Designing a nanobody against FlbT

The target is the flagellar biosynthesis repressor FlbT from Acetobacteraceae.

Target sequence: MAGLGIRLDANDRMIINGAGIHFLTSAQIRLTNQARFLFGRQLLPPEQANTPARRIYYALQTAYVGTSEERTSALSEARYYIEIFSKETTSETARELLSSALASAEQEDLYTALKLARRIIRHEDAVLGAAKKDLGV

Starting nanobody, numbered sequentially rather than by an antibody scheme: EVQLVESGGGLVQTGGSLRLSCTASGSNIRLYIMGWYRQVPGTQYELVAGILNDGTTKYEDSVKGRFTISRDNAKNTLYLQMNSLKPEDTGMYYCAGFSLILEKTSWGQGTQVTVSS

A model of the two together, with the target as the first chain:
Amino acid sequence: MAGLGIRLDANDRMIINGAGIHFLTSAQIRLTNQARFLFGRQLLPPEQANTPARRIYYALQTAYVGTSEERTSALSEARYYIEIFSKETTSETARELLSSALASAEQEDLYTALKLARRIIRHEDAVLGAAKKDLGV
Amino acid sequence: EVQLVESGGGLVQTGGSLRLSCTASGSNIRLYIMGWYRQVPGTQYELVAGILNDGTTKYEDSVKGRFTISRDNAKNTLYLQMNSLKPEDTGMYYCAGFSLILEKTSWGQGTQVTVSS
Repeated sequence: MAGLGIRLDANDRMIINGAGIHFLTSAQIRLTNQARFLFGRQLLPPEQANTPARRIYYALQTAYVGTSEERTSALSEARYYIEIFSKETTSETARELLSSALASAEQEDLYTALKLARRIIRHEDAVLGAAKKDLGV
Repeated sequence: EVQLVESGGGLVQTGGSLRLSCTASGSNIRLYIMGWYRQVPGTQYELVAGILNDGTTKYEDSVKGRFTISRDNAKNTLYLQMNSLKPEDTGMYYCAGFSLILEKTSWGQGTQVTVSS
């Protein structure tokens, strides 16, 4: 059987072409043609878009797997947050990742932009971890 | 960069209550790690209560059950409700916010809380 096989666990979510799918039980599916989709751990729930890097990821996620009506606004939102973060950050690593993510998004390579944004999230989590220790929080 | 201004401090008797406010400007605190700190003269700052960007809270043991930290993102304001106040709670109270982008803590000017016997 041609296509891409995907294994999903109970309570996994998937977004494909703007359609949200919630798997009540485990499933195996096959995508028989090309599609823009994200599933499982690739999806950031909206309530978790609570850090600067996660706001960027969520906007890029919406641009990638959202409806066509959402895409332009989502890309503008992603650019806005990337530019603010890039302007203000003192981290050369973060600035380089942000620049690459924006370049990828502008070339409509949104999957690459998402992967770069996830690396920005990992950087941000390291900053958060250090801050929590230093601040006692 | 965020600017933080505390208010609500003052003189109160043991067993009383105060509500501290910290109004932010220049940036929205929605994505910040926020906290209240206090200093007794001649000592280091100590965390009284913190609230993370995901809403998780942490309290110093001596204030648990008496103090409540909260934030109102729409008003860009952090609060500390202080109940059952004790003389040991006397000190200068500071609002602080950590920016994940700037990797920097901003501090308010402080507000004095004095609890009399």

All structures and outcomes here come from computation, and none is measured.

The first variant carries T56S, and computed binding goes up. Neither threonine nor serine at this CDR2 position keeps a lasting contact with the target, so the contacts do not explain the gain. This variant becomes the current lead.

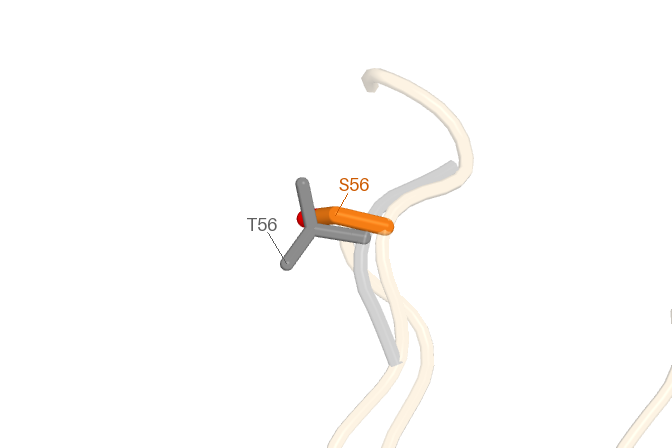
T56S, with the old side chain in gray and the new in orange; target residues, blue in other close-ups, are too distant to appear. Only one of the repeated predictions is pictured each time, with dashes for its possible hydrogen bonds; the text counts only contacts that most of the models share.

With N53F+F98H, computed binding goes down sharply. In the current lead, Asn53 in CDR2 hydrogen bonds to the backbone of target Asn50, and Phe98 in CDR3 rests against Val127, Ala131 and Leu135 on a target helix. The variant cannot be placed reliably on the target, and this result alone cannot assign the loss to either substitution. The pair is dropped.

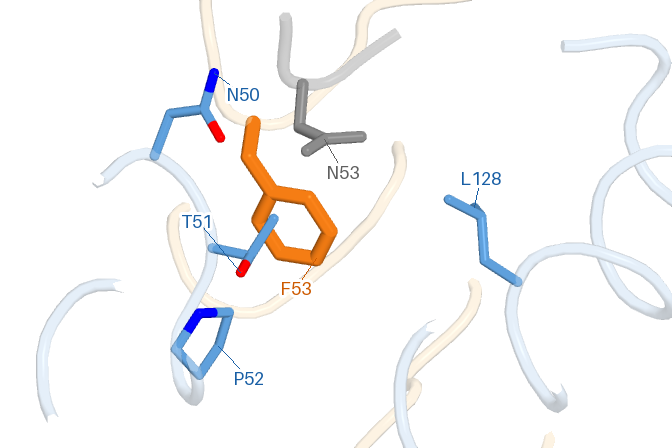
N53F beside target Asn50, Thr51, Pro52 and Leu128.

N53F alone makes computed binding go down. The ring trades the hydrogen bond for packing against target Asn50, Thr51 and Pro52. Binder Leu100 gains target Val127, but binder Leu31 loses target Asn50, Thr51 and Arg55. In these surroundings, the new packing apparently fails to repay what it displaces, and the current lead stands.

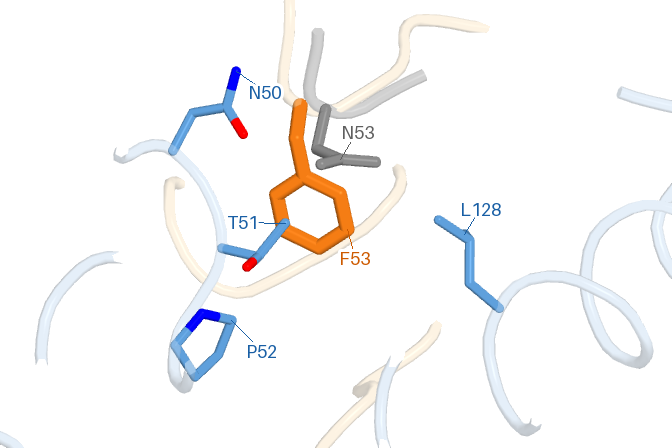
N53F near target Asn50, Thr51, Pro52 and Leu128.

N53L leaves computed binding essentially unchanged. Leucine also gives up the hydrogen bond and lies against target Thr51. Binder Leu100 again gains target Val127, while binder Leu31 loses only target Asn50. The hydrogen bond therefore seems replaceable, though the current lead keeps Asn53.

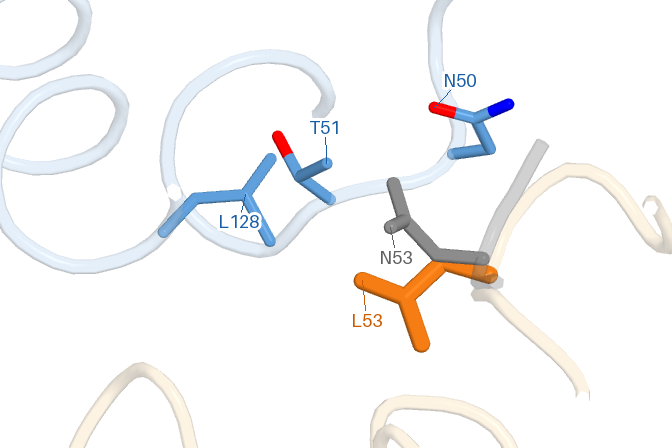
N53L with target Asn50, Thr51 and Leu128.

For Y32D+F98H, computed binding goes up. Tyr32 in CDR1 has no lasting target contact, and Asp32 only grazes target Asn50 and Pro52. His98, smaller and more polar than phenylalanine, retains just target Ala131. Meanwhile binder Ile33 gains target Ala131, Lys132 and Leu135, and binder Leu31 leaves target Asn50, Thr51 and Pro52. Better seating of Ile33 on the helix may explain the gain, although neither substitution can take the credit alone. Both enter the current lead.

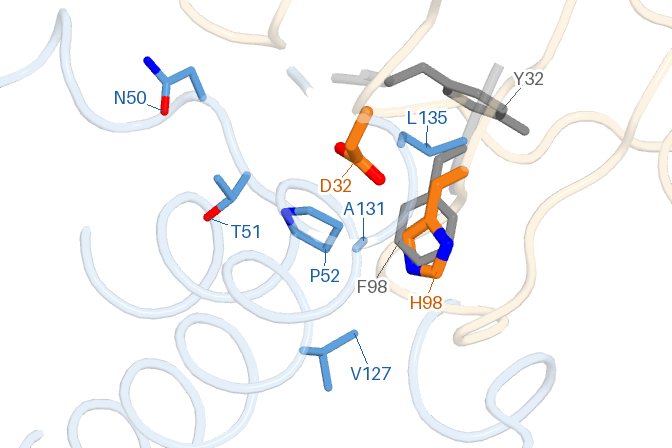
Y32D+F98H among target Asn50, Thr51, Pro52, Val127, Ala131 and Leu135.

Next comes L102S+T105M, and computed binding goes down. In CDR3, Ser102 preserves the backbone hydrogen bond to target Thr90 but lacks leucine's packing against target Glu88. Met105 touches target Leu135, as threonine does. Binder Ile33 also loses target Lys132, and binder Ile101 loses its packing against target Thr89. Thinner packing is a plausible cause, and neither substitution is kept.

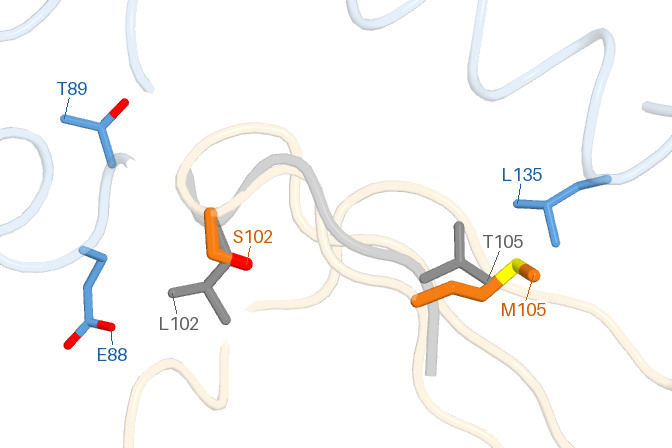
L102S+T105M near target Glu88, Thr89 and Leu135.

R30Y+E103L sends computed binding far down. In the current lead, Arg30 in CDR1 lies near the similarly charged target Arg55, while Glu103 in CDR3 hydrogen bonds to target Ser91 and His123 and leans on Val127. No dependable bound arrangement emerges for the variant, which is set aside. A leucine side chain cannot form those hydrogen bonds, and this may outweigh any relief of repulsion, but the substitutions are not tested separately.

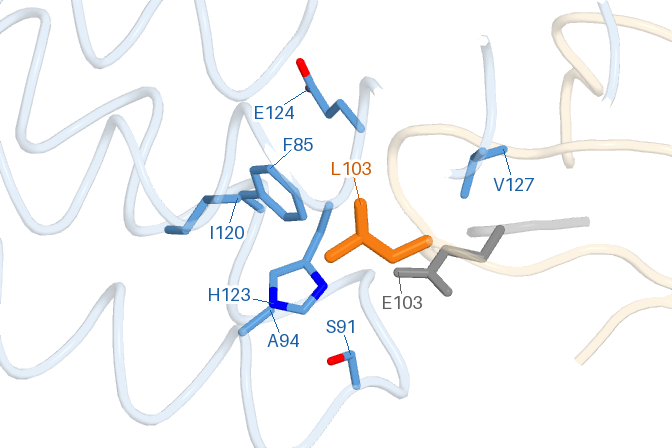
E103L with surrounding target residues, including Ser91, His123 and Val127.

With I33N, computed binding goes down steeply. Ile33 in CDR1 sits against target Leu128, Ala131, Lys132, Leu135 and Val137, a mostly nonpolar patch. With asparagine, the nanobody's position on the target becomes uncertain. The two side chains are similar in size, so the likely problem is the cost of burying a polar amide there. Ile33 stays.

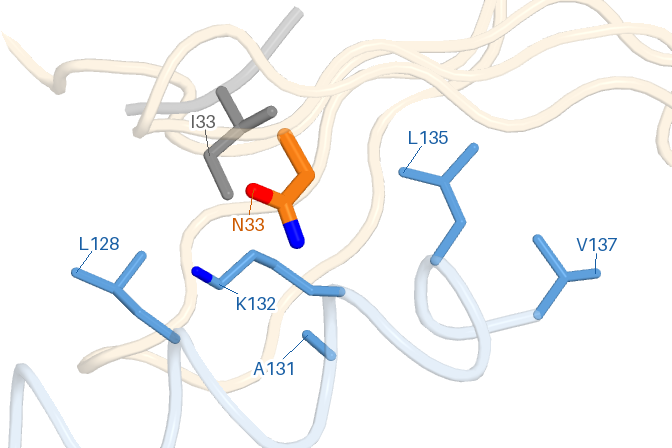
I33N facing target Leu128, Ala131, Lys132, Leu135 and Val137.

The L100M variant takes computed binding down by a wide margin. Leu100 in CDR3 bridges target Thr51 and Pro52 and the helix bearing Glu124, Val127 and Leu128. Methionine loses Pro52 and Val127, and binder Asn53 loses its hydrogen bond to target Asn50. Hydrophobicity alone seems insufficient, since the flexible, unbranched chain probably fills this space less snugly. Leu100 is retained.

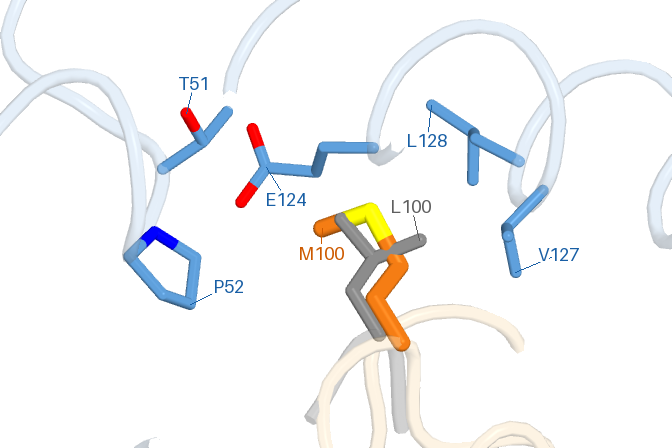
L100M amid target Thr51, Pro52, Glu124, Val127 and Leu128.

With N28Q+I29S+N53F, computed binding goes up. In CDR1, Gln28 brushes target Glu88, where Asn28 has no persistent contact. Ser29 replaces isoleucine's packing against Glu88 with hydrogen bonds from its backbone and its hydroxyl, a natural partner for a carboxylate. Phe53 exchanges the hydrogen bond to target Asn50 for packing against Asn50, Thr51 and Leu128. Since N53F alone is unfavorable in an earlier design, either its effect depends on its neighbors or the other substitutions outweigh it. All three join the current lead.

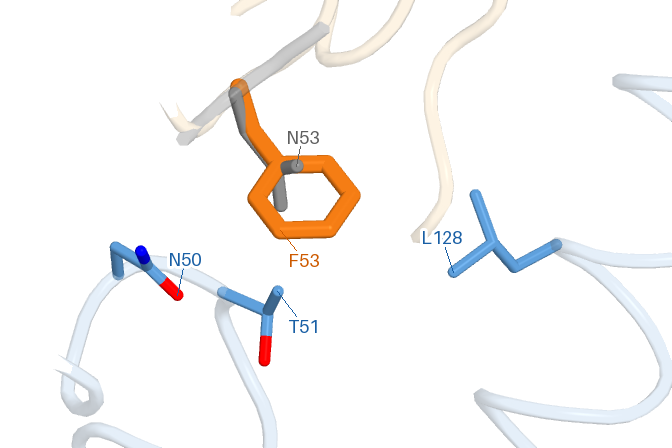
N53F alongside target Asn50, Thr51 and Leu128.

D32Y+H98F restores two starting residues, and computed binding goes down. Where Asp32 only skims target Pro52, Tyr32 hydrogen bonds to the backbone of target Asn50 and presses against Thr51 and Pro52. Phe98 adds target Val127 and Leu128 to Ala131. However, binder Ser29 loses its hydrogen bonds to target Glu88, and binder Phe53 loses target Asn50. The local gains appear to cost more elsewhere, so Asp32 and His98 remain.

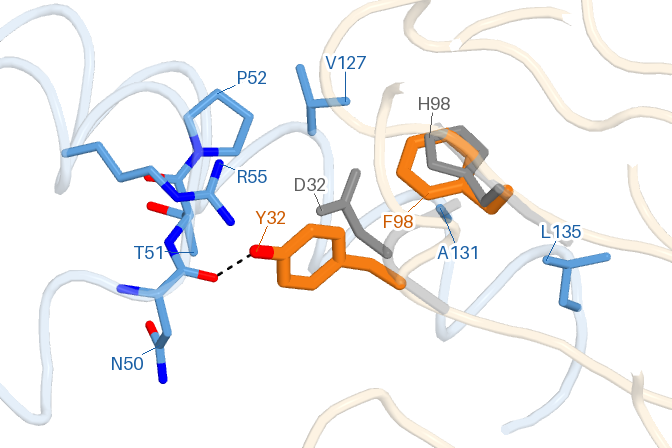
D32Y+H98F with nearby target residues, including Asn50, Thr51, Pro52, Val127 and Ala131.

The next variant carries L100F, and computed binding goes down heavily. Phenylalanine keeps leucine's contacts with target Thr51, Pro52, Glu124 and Leu128 but loses Val127. That difference hardly explains so large a drop, though methionine loses the same contact, and together they suggest that this site depends on leucine's shape. The current lead keeps Leu100.

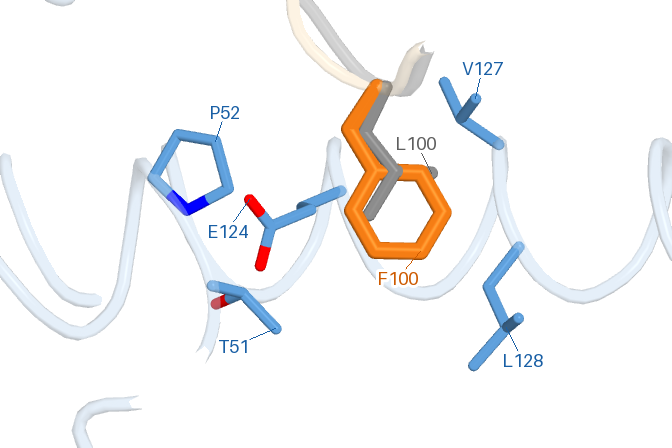
L100F beside target Thr51, Pro52, Glu124, Val127 and Leu128.

Under D32R, computed binding goes down. Arginine replaces aspartate's faint touch on target Pro52 with a hydrogen bond to the backbone of target Asn50. Binder Gln28 and Glu103 gain packing against target Glu88 and His123, respectively, but binder Ser29 and Phe53 suffer the same losses as with D32Y+H98F. This suggests that a large side chain at position 32 unsettles its neighbors. The current lead is unchanged.

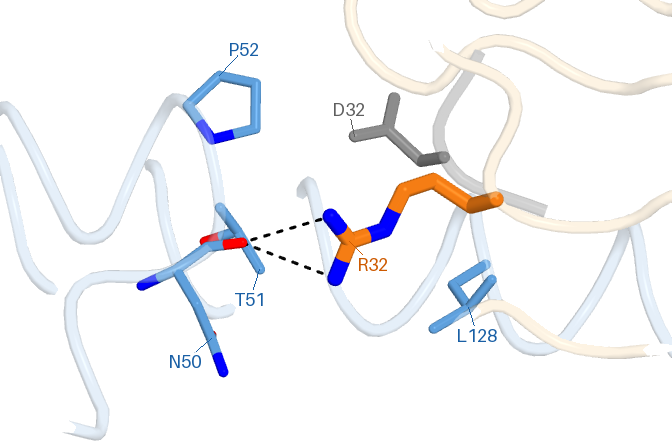
D32R near target Asn50, Thr51, Pro52 and Leu128.

D54H+I101W+E103T brings computed binding down greatly. Position 54 in CDR2 only grazes target Asn50 either way. In CDR3, the bulky Trp101 keeps target Pro52 and Phe85 and reaches Tyr81 and Ile84, but gives up Ile101's packing against Glu88 and Thr89 and its backbone hydrogen bond to Thr89. Thr103 hydrogen bonds to target Thr89 and Thr90 instead of His123. Despite further new contacts with target Glu88 and Thr90, binder Ser29 again loses its bonds to Glu88, and binder Phe53 loses target Asn50. CDR3 probably settles differently, though no single substitution can be blamed. None is carried forward.

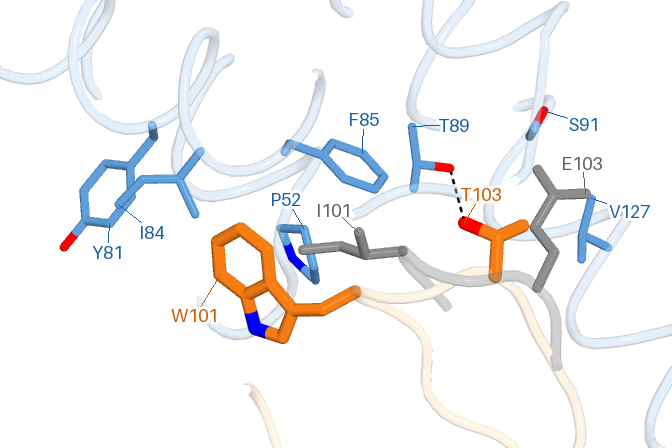
I101W+E103T among target Pro52, Tyr81, Ile84, Phe85, Thr89, Ser91 and Val127.

For I33E+K58T+A96V, computed binding goes down sharply. In the current lead, Ile33 covers the nonpolar patch around target Leu135, Lys58 in CDR2 hydrogen bonds to the backbone of target Gly136 and touches Val137, and Ala96 in CDR3 just reaches target Leu135. The variant has no trustworthy predicted placement and is discarded. A charge on that patch is a likely cause, consistent with I33N, but the other substitutions may contribute.

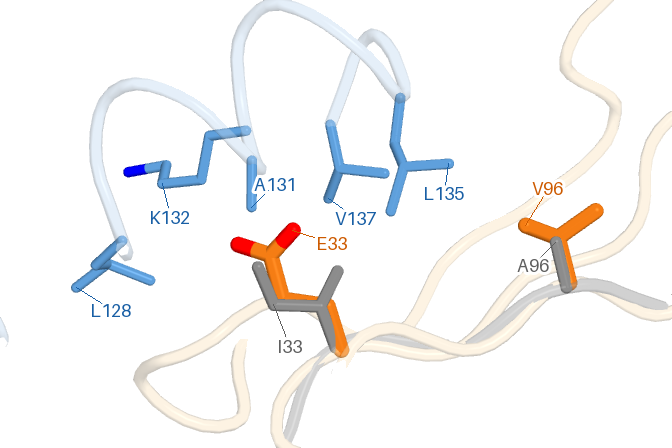
I33E+A96V, laid onto the earlier design's pose, with target Leu128, Ala131, Lys132, Leu135 and Val137.

The best design overall carries N28Q+I29S+Y32D+N53F+T56S+F98H. Its computed binding is far above that of the starting nanobody, and its interface is predicted with confidence.

Final sequence: EVQLVESGGGLVQTGGSLRLSCTASGSQSRLDIMGWYRQVPGTQYELVAGILFDGSTKYEDSVKGRFTISRDNAKNTLYLQMNSLKPEDTGMYYCAGHSLILEKTSWGQGTQVTVSS

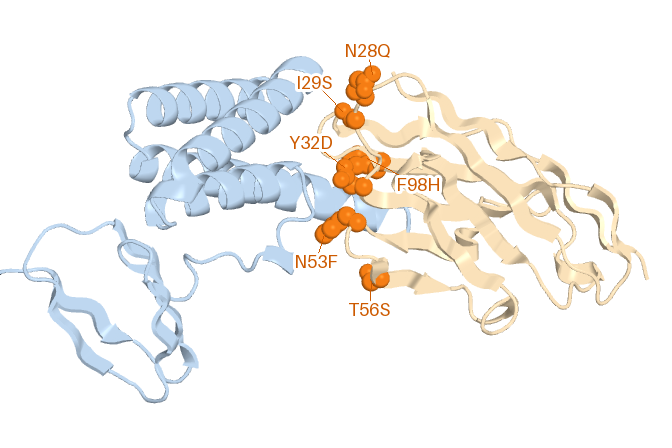
The whole final complex, with the target in pale blue, the binder in pale orange and the side chains that differ from the start as orange spheres.

Against FlbT, the predictions favor an interface built on two branched nonpolar binder residues: Ile33 on target Leu128, Ala131, Leu135 and Val137, and Leu100 between target Pro52 and the helix bearing Val127. Beside them, binder Ile101 and Leu102 cover the region around target Glu88, and binder Glu103 hydrogen bonds to target His123, although these positions are only varied in combination. Binder Tyr37, Leu47, Leu52 and Lys58 hold the target's C-terminal end through packing and hydrogen bonds to its backbone.

At the edges, the predictions favor a hydroxyl at binder position 29 to meet target Glu88, together with Asp32, Phe53 and His98, as a set rather than individually. They disfavor a polar or charged residue at 33, methionine or phenylalanine at 100, a large side chain at 32, and combinations that remove Glu103. They also warn against judging a substitution by its own contacts, since a local gain often comes with a loss elsewhere.